Tuning a nanobody against a DUF5082 protein

The target is a DUF5082 domain-containing protein. The site in question is built mostly from helices, with a few loop residues alongside.

Target sequence: MDRKTLEYMTDRTKKATAIVKKIDELSKAAERIVEATAVDFEKGSGSLAWISQQPSNSGRDSAKLVANIKTFVVEAINQEIQQLEEELAAL

Starting nanobody (VHH): QLQLVESGGGLVQAGGSLRLSCTASGSSLVMGWFRQGPGKEREFVAAISSSGSSTYYVDSVKGRFTISRDNAKNTLYLQMNSLKSEDTAVYYCAAGRLDEGLRSYWGKGTRVTVSS

Co-folded model of the target and the binder:
């Protein structure tokens, strides 16, 4: 194995490792968003707290809004993961 | 710290159009628009994914509003057409950022008034 080939393979391994780490971080973020409750969002906990900063004086409207936004955010995360998996496969 | 600055609000006649802008100081996973009308709770309007490939709208604005983003300029847009008096609100830009555990960021808002 010559030196140029070793450098090429090392660079591809670094890129692949960074992509896998990003996928893992996004997967964990999606899980936290799915598992978050209305109480967690009211306290400002959770990965995407702009959801939990919604004002509510009934709780009903807050829970419905939170559910709809959670669905969109999870789908957006999954689309980003899919794009990263395609990038990984092309290495 | 991500900063968000809205612009483009104003007074418009019913049936008219406005385009709101939001300039972000950096990249984000998801961006969106919320609004708060007089005496009402803040409500979700629209969201867009980081690539711009996915959008979601509340039913009351579907077909009238279009969310878009220009990632080269870190700018989010809301094209509002066929405006109604019910669209009168302070419009807020919001973002979630990947690099900070999906932390939430809010702008200060821009006022839109739709007169009949």

Every structure and outcome here is a computer prediction, and none comes from an experiment. Each design is compared with the parent, the best design so far. Mutations are always in the nanobody, and numbering is sequential along each chain, with no antibody scheme.

Should Ser104Leu go into affinity maturation? It is optional, since predicted binding is about the same. Neither version settles into a reliable pose, so there are no contacts to compare, and Ser104 stays.

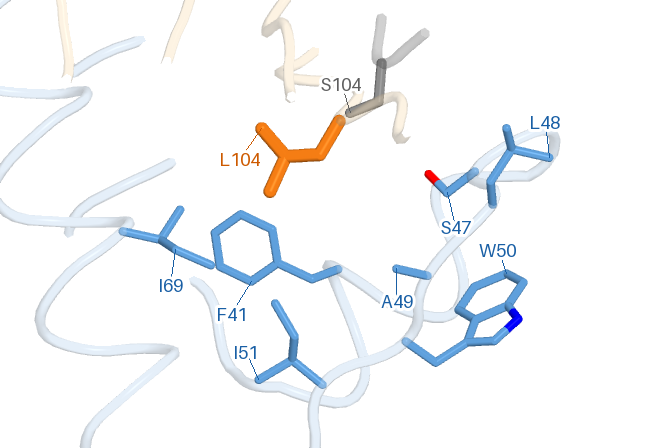
Ser104Leu near target Phe41, Ala49 and Trp50, with the old side chain gray, the new one orange and target residues blue. Here and below, any dashes link polar atoms that lie close in one sampled model; a bond that most other predictions lack is treated as absent in the text.

Do Ala47Lys and Leu98Ile strengthen the nanobody's hold? No, predicted binding gets weaker. With both poses uncertain, contacts cannot explain the loss or assign it to either mutation. Both are dropped.

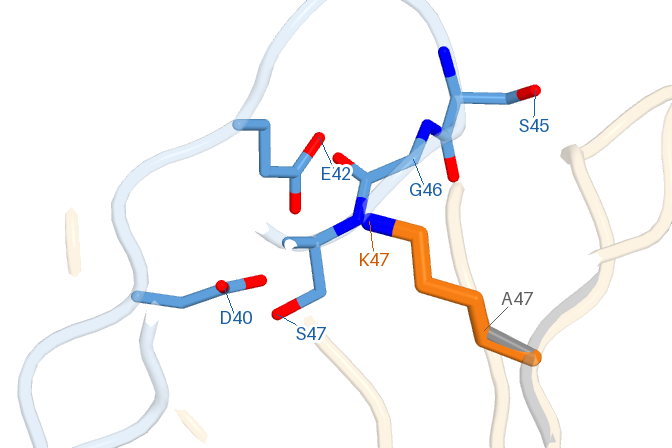
Ala47Lys near target Asp40, Glu42 and Ser45, with the parent laid onto the new pose.

Is the Glu100Gly design a stronger or weaker binder than its parent? It is predicted to be stronger, and becomes the new parent. The nanobody now has a credible pose, though Gly100 makes no lasting contact with the target. Removing a charge or freeing the loop may help indirectly.

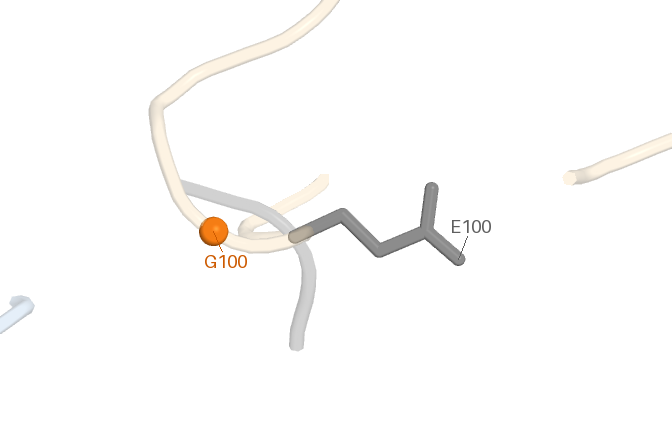
Glu100Gly, with the parent laid onto the new pose and no target residue close enough to draw.

Is Gly96Trp tolerated without loss of affinity? No, predicted affinity falls. Glycine only grazes target Phe41 and Trp50, whereas tryptophan rests on target Ile69. The nanobody shifts, and its Val30 and Phe34 come away from target Trp50. The large ring may be too bulky here, and it is not kept.

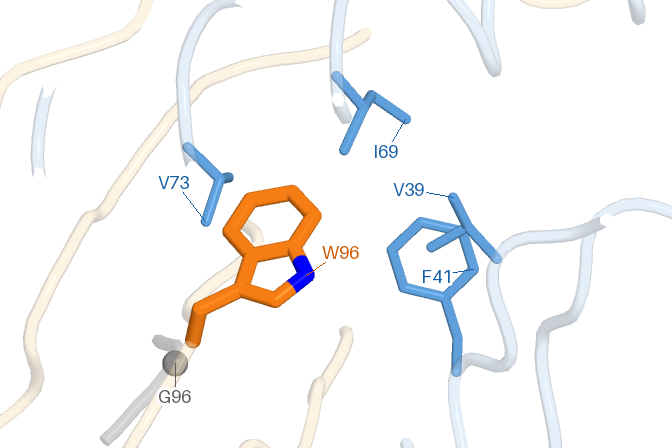
Gly96Trp among target Val39, Phe41, Ile69 and Val73.

What would you expect Ser49Asn and Ser51Tyr to do to binding? They are predicted to strengthen it, and both are carried forward. Asn49 keeps serine's hydrogen bond to target Gln79. Where Ser51 hardly reaches that glutamine, Tyr51 lies against target Glu80 and Gln83 and hydrogen-bonds to the glutamate. The pose shifts, costing nanobody Val30 and Ser54 their contact with target Phe72. Tyrosine's longer reach may outweigh that, but neither mutation is tested alone.

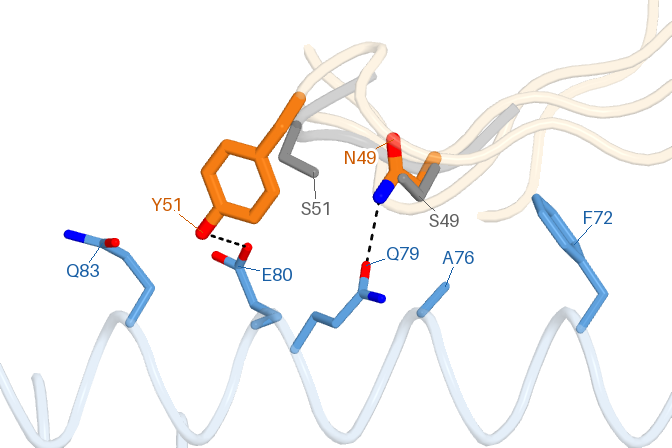
Ser49Asn and Ser51Tyr beside target Gln79, Glu80 and Gln83.

Does Arg103Asn belong in the maturation round? It is optional, as modelled binding hardly moves. Arginine leans on target Gly46, while asparagine just brushes target Gly46 and Ser47, suggesting that this contact matters little. The parent keeps arginine.

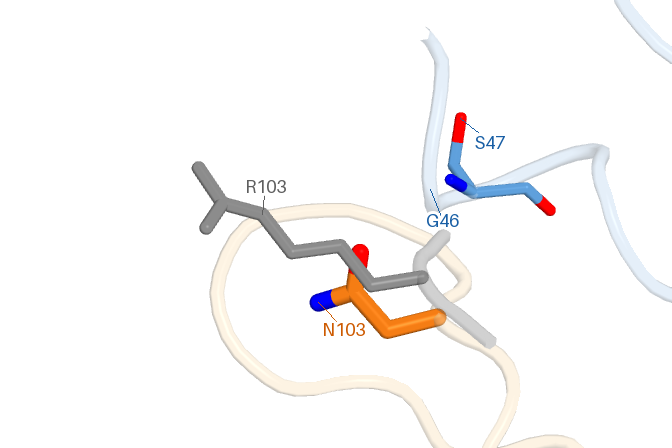
Arg103Asn beside target Gly46 and Ser47.

Does Val30Glu tighten the grip on the target? No, predicted binding is far weaker, and valine stays. Val30 sits against target Trp50, while the glutamate design has no dependable pose. Burying a charge beside that aromatic ring is probably costly.

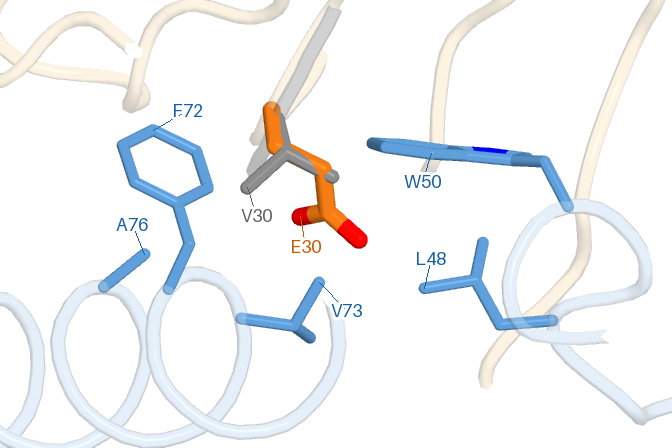
Val30Glu laid onto the parent's pose, near target Trp50, Phe72 and Val73.

Which better describes the Ser104Val design, stronger than the parent or weaker? Much weaker in the prediction, so it is set aside. Serine hydrogen-bonds to the backbone of target Ala49. Valine has no hydroxyl, and instead meets target Phe41 and Trp50, with a backbone hydrogen bond to target Glu42. The pose shifts, perhaps into a poorer overall fit.

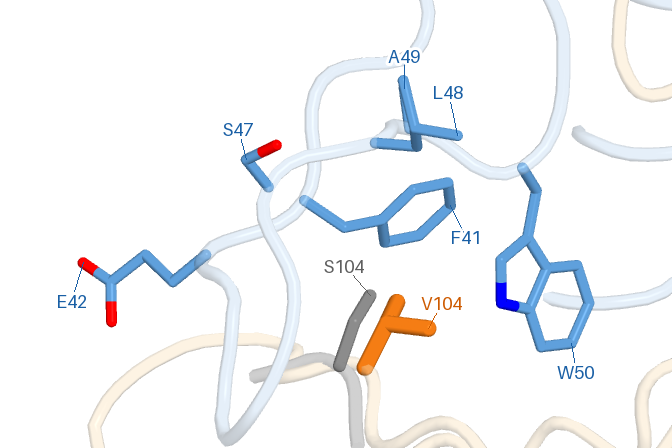
Ser104Val near target Phe41, Glu42, Ala49 and Trp50.

Can the nanobody take Gly96Leu without losing affinity? Yes, and predicted affinity improves greatly, making this the new parent. Glycine scarcely reaches target Leu48 and Trp50, but leucine nestles against target Ser47, Trp50 and Val73. Elsewhere, nanobody Val30 regains target Phe72, nanobody Val58 meets target Leu65, and the backbone of nanobody Phe44 hydrogen-bonds to target Gln54. Leucine appears to fill a hydrophobic gap that glycine leaves empty and tryptophan overfills.

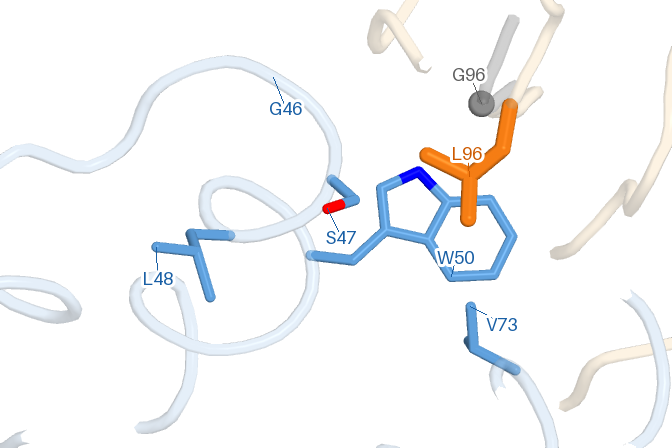
Gly96Leu among target Ser47, Trp50 and Val73.

What is Ser104Tyr likely to do to binding? The prediction is a sharp weakening, so serine remains. In this parent, serine hydrogen-bonds to the backbone of target Gly46. Tyrosine instead lies on target Phe41, Ala49 and Trp50 and makes a backbone hydrogen bond with target Gly44. Nanobody Leu29, Phe34 and Phe44 each lose a contact, suggesting that making room for the ring disturbs the wider interface.

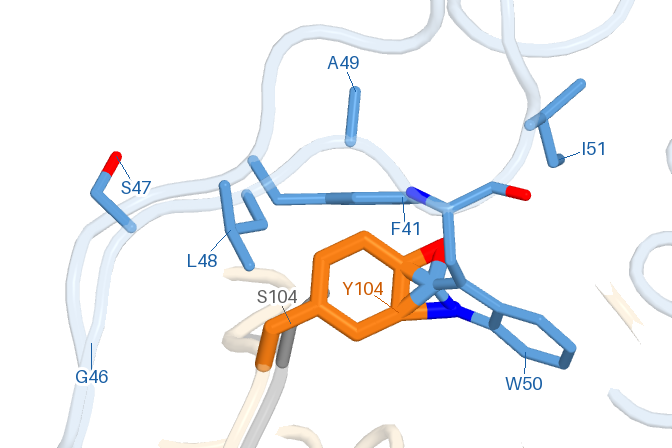
Ser104Tyr near target Phe41, Gly46, Ala49 and Trp50.

Should Val30Trp be taken into affinity maturation? No, it is predicted to undermine binding severely. Valine fits against target Trp50 and Phe72, whereas the tryptophan design cannot be placed with confidence. There is probably too little room beside those rings.

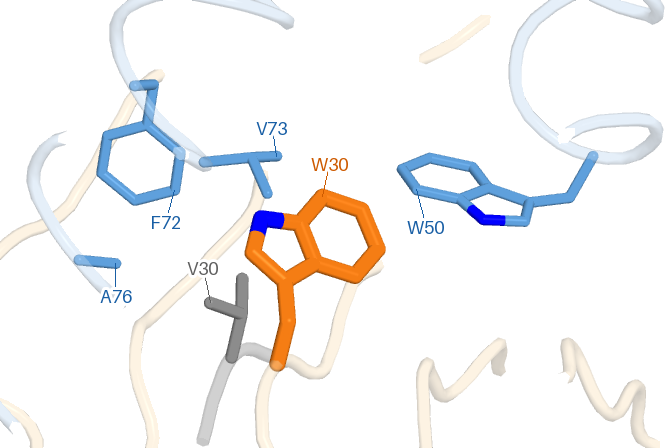
Val30Trp among target Trp50, Phe72, Val73 and Ala76.

Do Asn49His and Leu98Ile give a firmer hold? No, computed binding weakens, and neither is kept. Histidine preserves the hydrogen bond to target Gln79 and adds contacts with target Phe72, Glu75 and Ala76. Isoleucine keeps leucine's contact with target Leu26 but loses target Lys22, and nanobody Tyr51 loses its hydrogen bond to target Glu80. Both designs containing Leu98Ile fare worse, but neither isolates it.

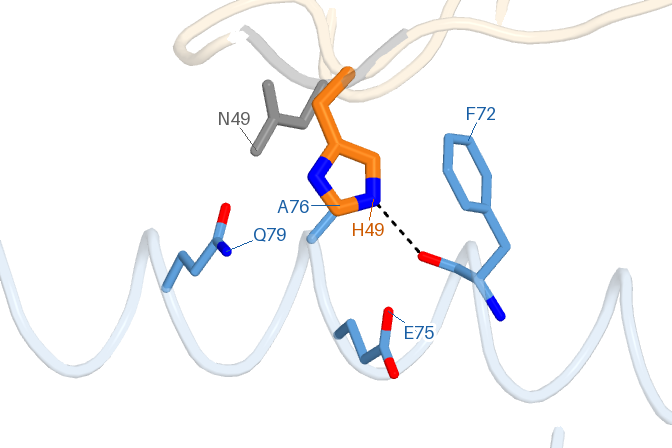
Asn49His beside target Phe72, Glu75, Ala76 and Gln79.

Does Val30Leu make a stronger binder or a weaker one? A weaker one, as modelled, and the parent stands. Leucine retains valine's contacts with target Trp50 and Phe72 and adds target Val73 and Ala76. However, nanobody Glu43 and Trp106 part from target Pro55 and Gln53, respectively. Even one extra carbon may push other parts of the interface apart.

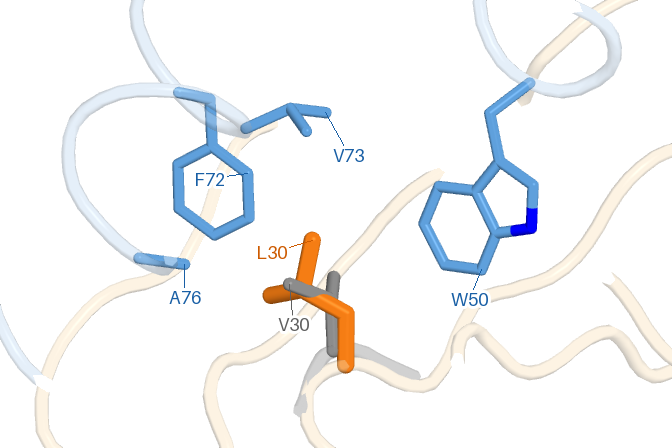
Val30Leu among target Trp50, Phe72, Val73 and Ala76.

Is Gly101His tolerated? Yes, with predicted affinity essentially unchanged. Glycine only skims target Glu25 and histidine finds no consistent partner, so the position seems to contribute little. The parent keeps glycine.

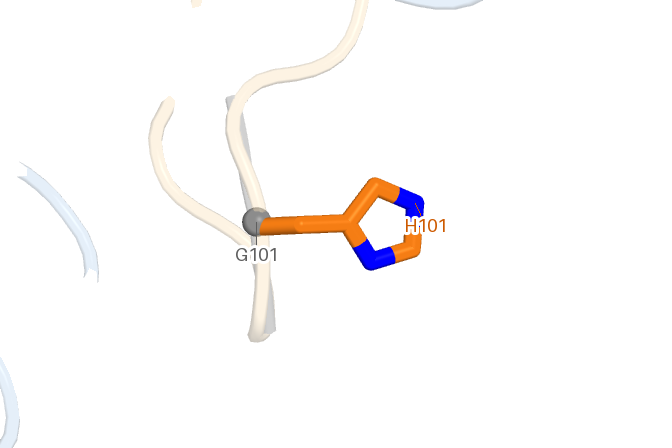
Gly101His, with no target residue close enough to draw.

How would you expect Val30Leu and Asn49Arg together to affect binding? They are predicted to weaken it greatly, and both are dropped. Leucine touches target Trp50 and Val73 but loses valine's contact with target Phe72. Arginine trades the hydrogen bond to target Gln79 for a salt bridge with target Glu75 and packing against target Phe72 and Ala76. The loss exceeds that of Val30Leu alone, suggesting that arginine adds a cost in this pairing.

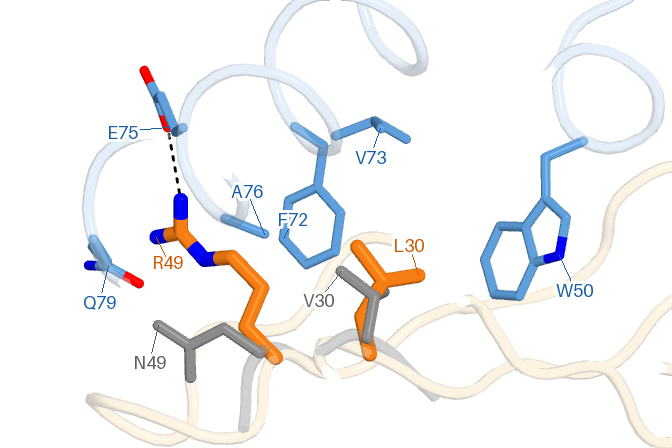
Val30Leu and Asn49Arg near target Trp50, Phe72, Glu75 and Gln79.

Are Ser54Phe and Leu102Gln worth including in maturation? No, predicted binding is far worse. Ser54 barely reaches target Phe72, while phenylalanine covers it along with target Glu75, Ala76 and Gln79. Leu102 contacts target Ala29, Ser47 and Ile77, with a backbone hydrogen bond to that serine. Glutamine keeps only target Ala29 and adds target Ile33. A polar amide may suit this greasy patch poorly, although either mutation could be responsible.

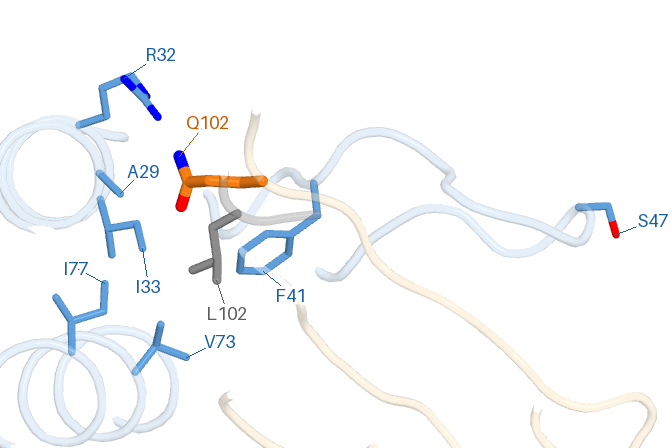
Leu102Gln among target Ala29, Ile33, Ser47 and Ile77.

Do Tyr56Phe and Leu96Asn strengthen binding? No, it is predicted to weaken, and the parent is retained. Phenylalanine keeps tyrosine's packing against target Leu65, Asn68 and Phe72 and adds target Ile69, but loses the hydrogen bond to target Asn68. Of leucine's partners, Asn96 keeps only target Trp50, and nanobody Leu102 lets go of target Ser47. The missing hydroxyl and the reduced hydrophobic packing could both contribute.

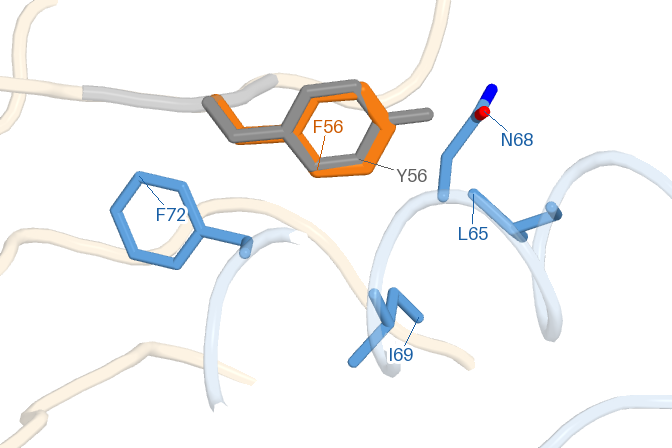
Tyr56Phe beside target Leu65, Asn68, Ile69 and Phe72.

The best design overall carries Ser49Asn, Ser51Tyr, Gly96Leu and Glu100Gly. It is predicted to bind far better than the start, with a confidently modelled interface.

Final sequence: QLQLVESGGGLVQAGGSLRLSCTASGSSLVMGWFRQGPGKEREFVAAINSYGSSTYYVDSVKGRFTISRDNAKNTLYLQMNSLKSEDTAVYYCAALRLDGGLRSYWGKGTRVTVSS

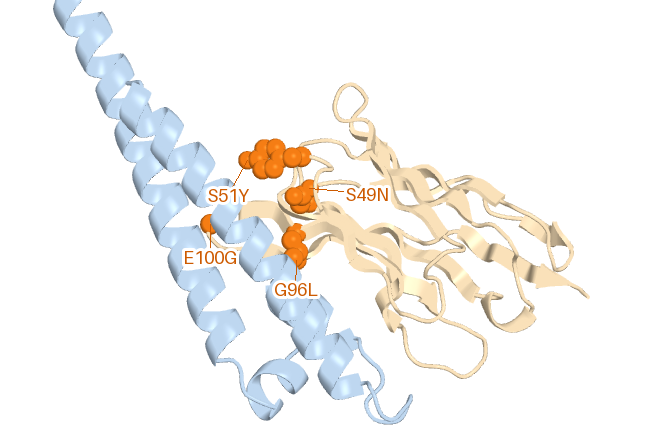
The whole final complex, with the target pale blue, the nanobody pale orange and side chains that differ from the start as orange spheres.

The predictions favor closely fitted hydrophobic side chains around target Trp50, Phe72 and Val73. On the nanobody, that means leucine at 96, the clearest single gain, and valine at 30, supported by Phe34, Ala94 and Trp106. They also favor keeping nanobody Tyr56 against target Asn68 and Phe72, Leu98 against target Lys22 and Leu26, and Leu102 against target Ala29, Ser47 and Ile77, though these are changed only in pairs.

Around that core, the predictions favor hydrogen bonds from nanobody Asn49 and Tyr51 to target Gln79 and Glu80, and from a small serine at 104 to the target backbone. Glycine is preferred to glutamate at nanobody position 100, while 101 and 103 accept the changes tried. The things to avoid are charge or extra bulk at 30, tryptophan at 96 and, once the pose is established, valine or tyrosine at 104. Extra contacts at one residue often come with losses elsewhere, so each mutation is best judged across the whole interface.